# Fitting a nanobody to a Cellulomonas STAS domain

A surface that mixes hydrophobic side chains, charges of both signs and a glycine-rich loop poses a chemical problem: a binder must cover the greasy parts without stranding polar groups away from water. This site on a STAS domain-containing protein from Cellulomonas presented such a surface.

Target sequence: MPRPRTPAPRPDQHLPAAPTTWSSSAGSVILRPGDRPRLEAAGEVDAALVDPAVIAAVAAASPLGADVDLSRVTFLDARGLRLVLTALDGPGDGGRVLGVVPPAVRTVADAVEVPLTTAAAPAER

Starting nanobody: EVQLVESGGGLVQTGDSLRLSCAASGSSISGSSMAWFRQAPGKQRELVARVLYDGWANYADFAKVRFTISRDTAKQTVYLQMSSLRPEDTAVYYCAVFQNNPRYWGQGTQVTVSS

Co-folded model of the target and the binder:
Amino acid sequence: MPRPRTPAPRPDQHLPAAPTTWSSSAGSVILRPGDRPRLEAAGEVDAALVDPAVIAAVAAASPLGADVDLSRVTFLDARGLRLVLTALDGPGDGGRVLGVVPPAVRTVADAVEVPLTTAAAPAER
Amino acid sequence: EVQLVESGGGLVQTGDSLRLSCAASGSSISGSSMAWFRQAPGKQRELVARVLYDGWANYADFAKVRFTISRDTAKQTVYLQMSSLRPEDTAVYYCAVFQNNPRYWGQGTQVTVSS
């Protein structure tokens, strides 16, 4: 009779979830894993920082979506917006934008009609 | 506010191609991301491909070579061109639009690939 009651992990390959950081001279992105992953962006989030491998890594680490903190972003281009949307878009509830959306981000999102809903939006009654 | 109708599914043979379509009606989807997901029996729903407001596309590993997502914003339609179909591609395929916090889903279209 098989008894699969003993765990047999691969311990050297099963690391605790640690943040991943990508940086340029002008900006950074940190992905914090967990039950609710969080992407934290700062400074200039653009093509110098965000290549397709960064977007792929975020998508793989946040299959149900990730919350995104953009409060320290000073510049965002199309590549940066792609990263943000990739993090937010997932099945079910997806991710949320935490805190304040800076003017540099709001201006870009509004120009292309991309909605970035802040957590402060009132519930409809 | 957005209604999604998928079409193009069916029963095909290994190696065949299919083109799925998803037509959106109601509110404009010009700024929205659009995606295809699939769900095989007993499996979790998984991303196949997504296309952003600007046409940039992202694919699951299994789809990168064989599938192409595209959108026609004027027609409010997203497409999934599937080539070299395999039995493991058998699933219900769902169209989704990510528009603010309401997320809209189609009813799904069945794709069955026989050996």
């Amino acid at each position: 009779m098989p008894r699969p009651r003993t765990p047999a992990p691969r311990p050297d390959q099963h690391l605790p979830a640690a943040p991943t950081t990508w940086s340029s001279s002008a900006g950074s992105v940190i992905l914090r894993p967990g039950d609710r992953p969080r992407l934290e962006a700062a400074g200039e989030v653009d093509a110098a920082l965000v290549d397709p491998a960064v977007i792929a890594a975020v998508a793989a680490a946040s299959p149900l979506g990730a919350d995104v903190d953009l409060s320290r972003v000073t510049f965002l281009d199309a590549r940066g917006l792609r990263l943000v949307l990739t993090a937010l878009d997932g099945p079910g509830d997806g991710g949320r934008v935490l805190g304040v959306v800076p003017p540099a981000v709001r201006t870009v999102a509004d120009a292309v009609e991309v909605p970035l809903t802040t957590a402060a939006a009132p519930a409809e009654r | 506010e957005v209604q999604l109708v998928e079409s193009g599914g069916g029963l095909v043979q290994t190696g065949d191609s299919l083109r799925l379509s998803c037509a959106a009606s109601g509110s404009s989807i010009s700024g929205s991301s659009m995606a295809w997901f699939r769900q095989a029996p007993g499996k979790q729903r998984e991303l196949v491909a997504r296309v952003l407001y600007d046409g940039w596309a992202n694919y699951a590993d299994f789809a990168k070579v064989r599938f192409t997502i595209s959108r026609d914003t004027a027609k409010q339609t997203v497409y999934l061109q599937m080539s070299s179909l395999r039995p493991e591609d058998t699933a219900v395929y769902y169209c989704a639009v990510f528009q603010n916090n309401p997320r809209y889903w189609g009813q799904g279209t069945q794709v069955t690939v026989s050996s």

All structures, and the direction of every binding change, were predicted by computation rather than measured. Numbering runs sequentially along each chain, not by an antibody scheme.

In the starting model, the binder's CDR2 loop lay against target helices, CDR1 hydrogen-bonded to target Asp89 and Glu113, and CDR3 reached the loops around target Gly90 and Pro115. Each mutant was made from, and compared with, the best design so far.

## Asn58Asp/Asn100Gly

Asn58Asp/Asn100Gly underperformed in silico. Binder Asn100 had packed against target Pro115 and hydrogen-bonded to Thr117, whereas glycine only brushed Pro115. Binder position 58 lost its faint contact with target Ala59. New packing elsewhere evidently did not compensate, and either replacement could have been responsible.

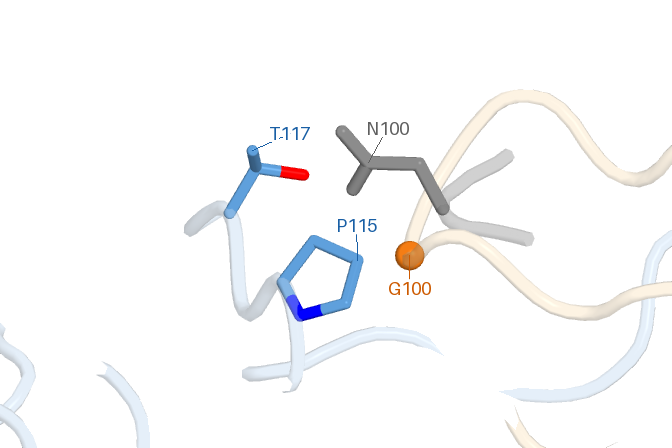
Asn100Gly beside target Pro115 and Thr117, with the old side chain gray, the new orange and target residues blue. Dashes in these pictures mark polar contacts in a single prediction; a bond that most other predictions lack is treated as absent in the text.

## Asn100Gly

Alone, Asn100Gly ranked about level with the starting design and was not kept. The hydrogen bond to target Thr117 disappeared again, so it seemed dispensable. This pointed to Asn58Asp, alone or in combination, as the earlier liability.

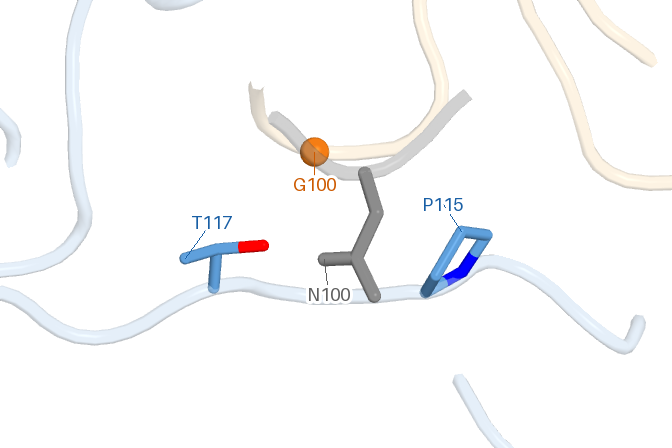
Asn100Gly with target Pro115 and Thr117.

## Tyr53Ile/Arg103Lys

Predicted affinity fell sharply with Tyr53Ile/Arg103Lys. Binder Tyr53 had nestled among target Leu81, Leu85, Val112 and Val114, while Arg103 had hydrogen-bonded to the target backbone at Leu88 and Gly92. The mutant could not be placed reliably, and the two effects could not be separated.

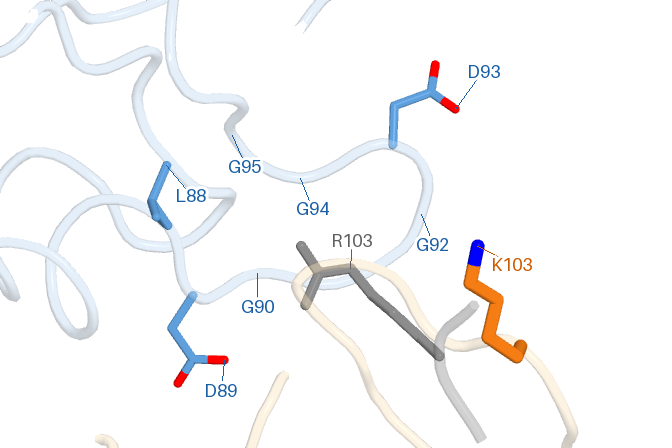
Arg103Lys beside target Leu88, Gly90, Gly92 and their neighbors.

## Ser33Arg

Ser33Arg ranked far worse. The binder's serine had hydrogen-bonded to target Asp89. Arginine might seem a natural partner for that acid, but no dependable complex emerged, perhaps because the long side chain lacked room.

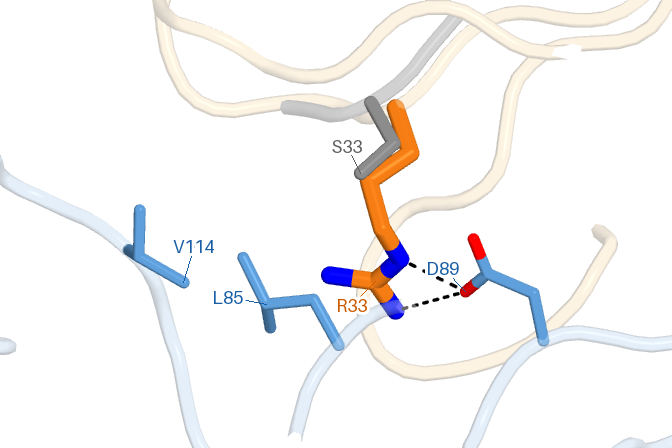
Ser33Arg with target Leu85, Asp89 and Val114.

## Tyr53Leu

Tyr53Leu was computed to be strongly unfavorable, and its binding geometry was uncertain. Hydrophobicity alone apparently did not suffice: leucine probably could not span the target's leucines and valines as tyrosine's broad ring had.

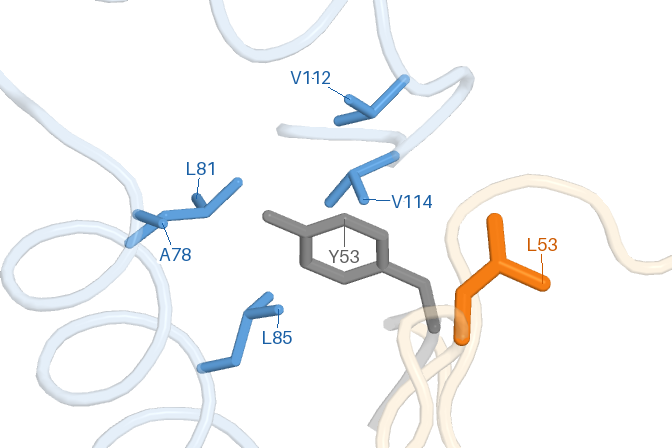
Tyr53Leu, laid onto the earlier design's pose, with target Leu81, Leu85, Val112 and Val114.

## Ser30Thr/Leu52Gly

Ser30Thr/Leu52Gly was inferior by the score and gave no trustworthy pose. Threonine retained a hydroxyl like the one serine had offered target Glu113, but glycine removed the side chain resting on target Arg82 and Leu85. Lost packing was a plausible cause, though not an isolated one.

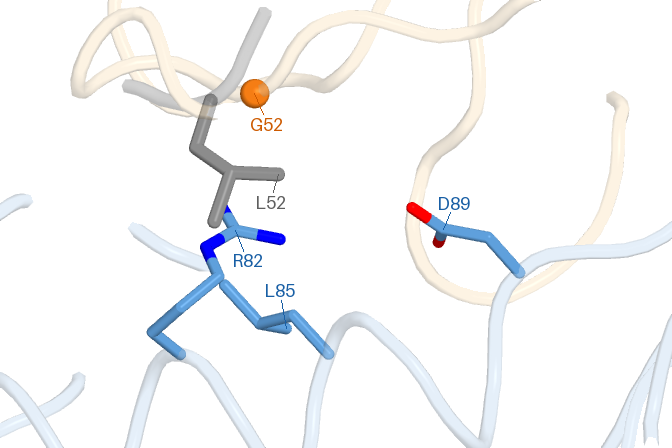
Leu52Gly with target Arg82, Leu85 and Asp89.

## Ser33Met/Asn100Gln

The Ser33Met/Asn100Gln mutant ranked worse. Methionine traded serine's hydrogen bond for packing against target Leu85 and Asp89, while glutamine lay against target Leu116 and Thr117 without asparagine's hydrogen bond. Binder Arg50 also left the target's Thr86 backbone for a salt bridge with Asp89. Crowding at binder position 33 may have contributed.

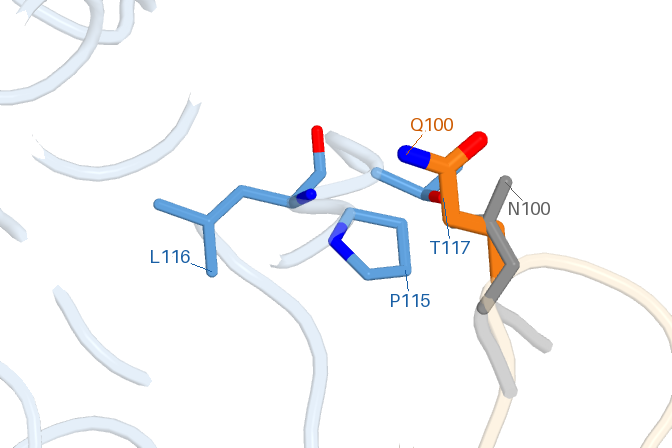
Asn100Gln with target Pro115, Leu116 and Thr117.

## Ser33His

Ser33His underperformed badly in silico, leaving no reliable complex. Histidine can donate a hydrogen bond, as serine had to target Asp89, but it is much bulkier. Together with the arginine and methionine mutants, it suggested a tight space.

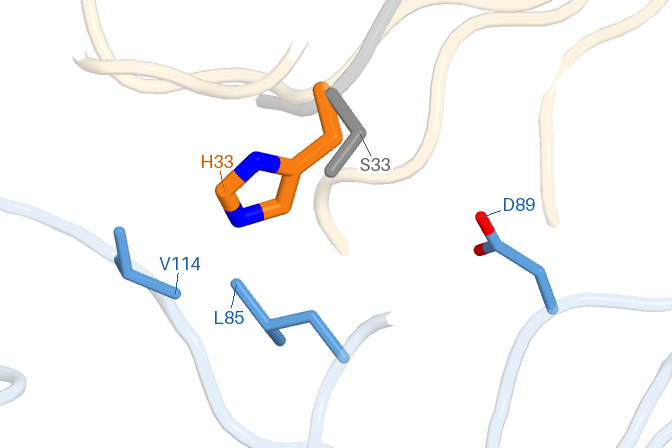
Ser33His with target Leu85, Asp89 and Val114.

## Arg103Lys

With Arg103Lys alone, predicted affinity rose greatly, making this the best design so far. Arginine had bonded to the target backbone at Leu88 and Gly92; lysine bonded at Gly90 and Gly92 and also packed against Gly90. Glycine-rich loops leave backbone carbonyls accessible, and lysine's compact ammonium group may have fitted among them better than a flat guanidinium. In hindsight, Tyr53Ile probably caused the earlier double mutant's decline.

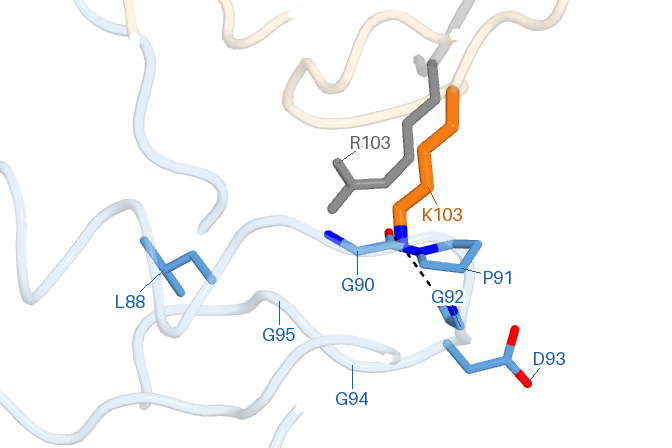
Arg103Lys with target Leu88 and the loop from Gly90 to Gly95.

## Leu52Glu

Added to the Lys103 design, Leu52Glu was far inferior by the score, with no credible pose. Glutamate might have paired with target Arg82, but leucine had also covered target Leu85. Burying a carboxylate there probably cost more than the charge pairing could repay.

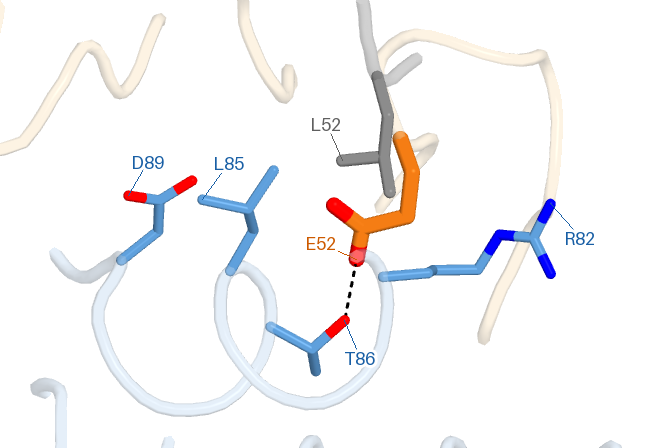
Leu52Glu with target Arg82, Leu85, Thr86 and Asp89.

## Gly31Leu

Gly31Leu was computed to be unfavorable. Glycine had only grazed target Glu113, Val114 and Pro115. Leucine pressed against Glu113, while binder Lys103 lost its hydrogen bond to target Gly90, suggesting that added bulk in CDR1 nudged the wider interface.

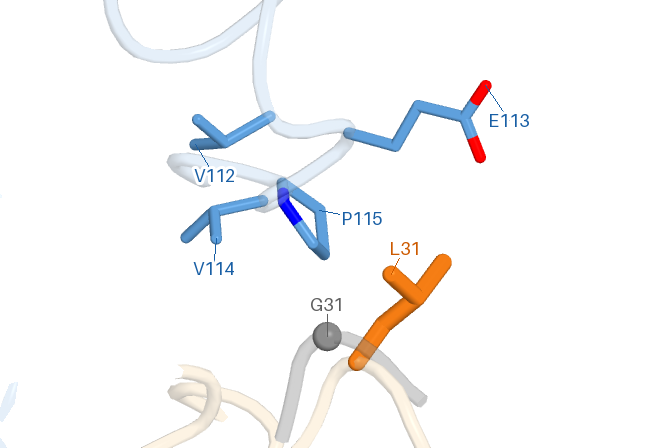
Gly31Leu beside target Val112 through Pro115.

## Trp56Phe/Phe98Asn

Trp56Phe/Phe98Asn left predicted affinity essentially unchanged and was not carried forward. The smaller ring still covered target Ile55 and Arg82. Binder Asn98 swapped phenylalanine's packing for a hydrogen bond to target Asp89, which gained a salt bridge from binder Arg50 but lost its bond to binder Ser33. These and other shifts may have balanced out.

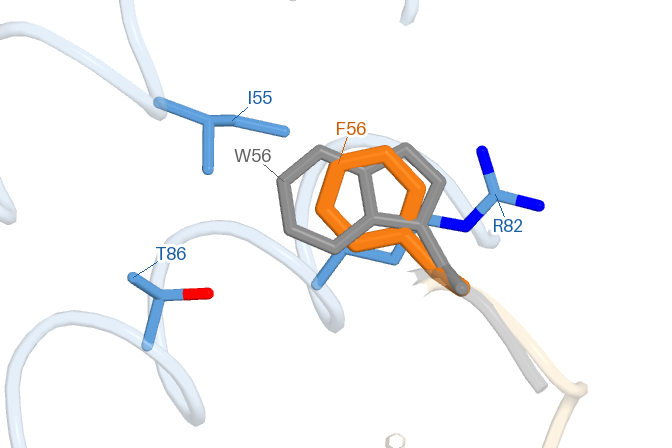
Trp56Phe with target Ile55, Arg82 and Thr86.

## Tyr53Arg

Tyr53Arg ranked far worse and could not be positioned with confidence. Arginine offered length, but it would have brought a charge into the hydrophobic patch around target Leu85 and Val114. Like isoleucine and leucine, it also lacked an aromatic ring.

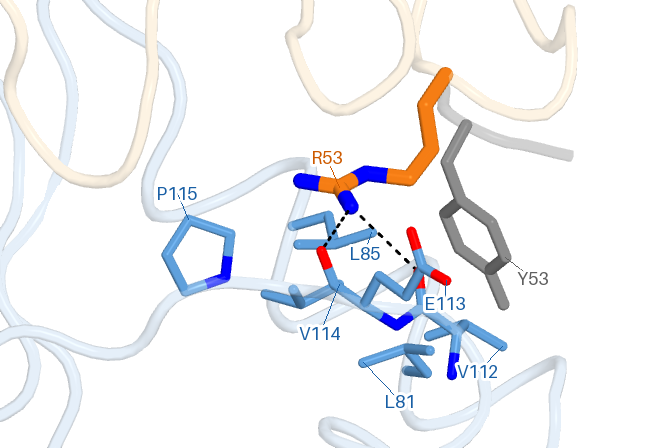
Tyr53Arg with target Leu81, Leu85 and Val112 through Pro115.

## Ser30Arg/Ala57Thr

Ser30Arg/Ala57Thr outperformed the Lys103 design in silico and became the best design so far. Binder Ser30 had by then made only glancing contact with target Glu113; arginine packed against it and formed a salt bridge. Binder Asn101 gained a hydrogen bond to the target's Gly95 backbone, while Lys103 lost its packing on target Gly90. Neither residue at binder position 57 touched the target consistently, so the salt bridge was the likelier explanation, although Ser30Arg was never tested alone.

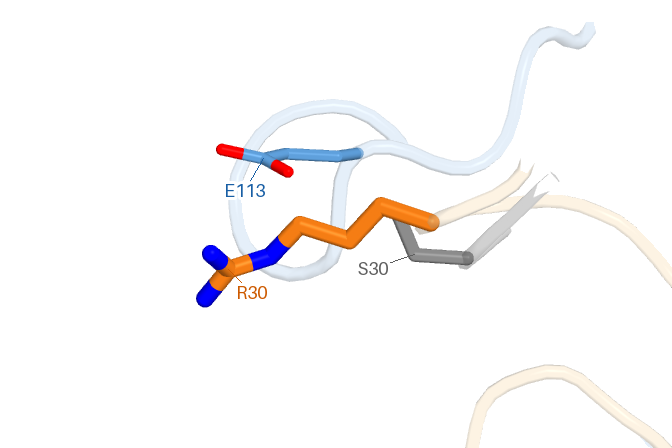
Ser30Arg with target Glu113.

## Gly31Asp

Predicted affinity fell with Gly31Asp. Where glycine had skimmed the surface, aspartate put a negative charge against target Glu113. Repulsion probably contributed, but neutral leucine had also fared worse, hinting at little room for a side chain.

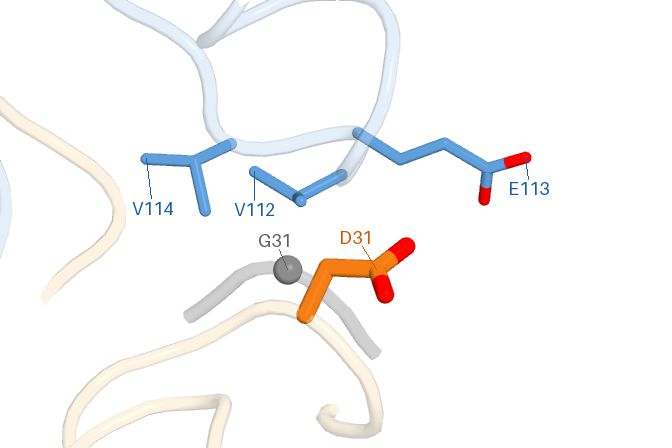
Gly31Asp with target Val112, Glu113 and Val114.

## Leu52Val/Trp56Asp

Leu52Val/Trp56Asp was computed to be highly unfavorable and yielded no convincing complex. The original side chains had together covered target Ile55, Arg82 and Leu85. Shortening one and making the other a small acid probably dismantled that packing, though their shares of the loss remained unknown.

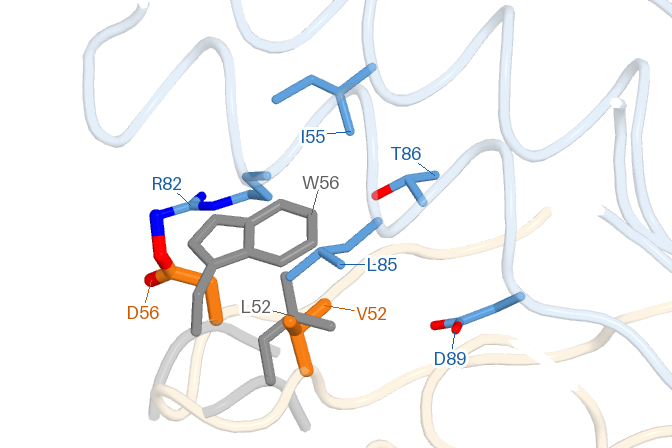
Leu52Val/Trp56Asp with target Ile55, Arg82, Leu85, Thr86 and Asp89.

## Ile29Val

Ile29Val ranked about the same and was not adopted. Neither side chain made lasting contact with the target, consistent with a conservative replacement having little effect.

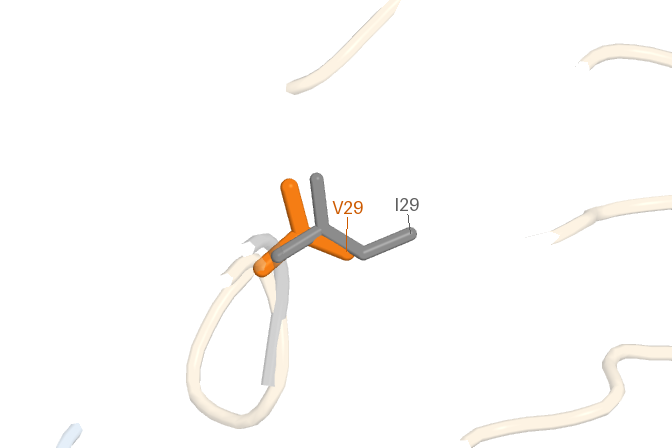
Ile29Val, with no target residue close enough to be drawn.

## The resulting design

The best design overall carried Ser30Arg/Ala57Thr/Arg103Lys. It ranked far better than the start, and its interface was predicted with confidence.

Final sequence: EVQLVESGGGLVQTGDSLRLSCAASGSSIRGSSMAWFRQAPGKQRELVARVLYDGWTNYADFAKVRFTISRDTAKQTVYLQMSSLRPEDTAVYYCAVFQNNPKYWGQGTQVTVSS

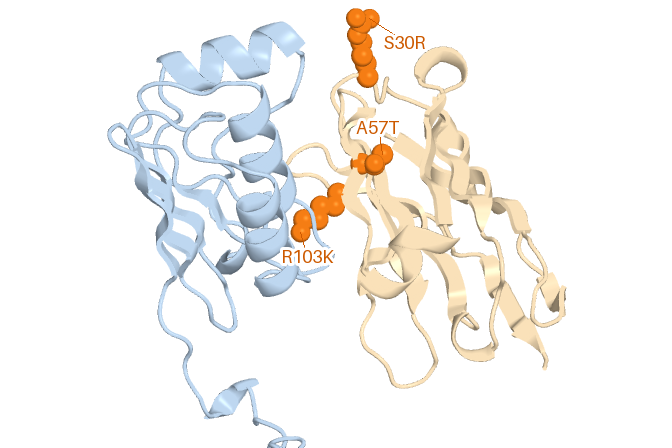
The whole final complex, with the target pale blue, the binder pale orange and the Ser30Arg/Ala57Thr/Arg103Lys side chains as orange spheres.

## What this target wanted from a binder

The predictions favored a hydrophobic core in the binder's CDR2: Tyr53 on the target's leucine and valine patch, Leu52 against target Arg82 and Leu85, and probably an aromatic residue at position 56. Binder Asp54 paired with target Arg82, and framework Phe37 and Trp105 rested on target Pro91, although these were never varied.

Around that core, the models preferred well-placed positive charges: lysine at binder position 103 for the backbone of target Gly90, Gly92 and Gly94, and probably arginine at position 30 for target Glu113. Binder positions 31 and 33 did best as glycine and serine, while positions 29 and 100 tolerated valine and glycine, respectively.

The predictions argued against bulk at binder position 31 or 33, an acid at 31, 52 or possibly 58, and removal of the ring at 53.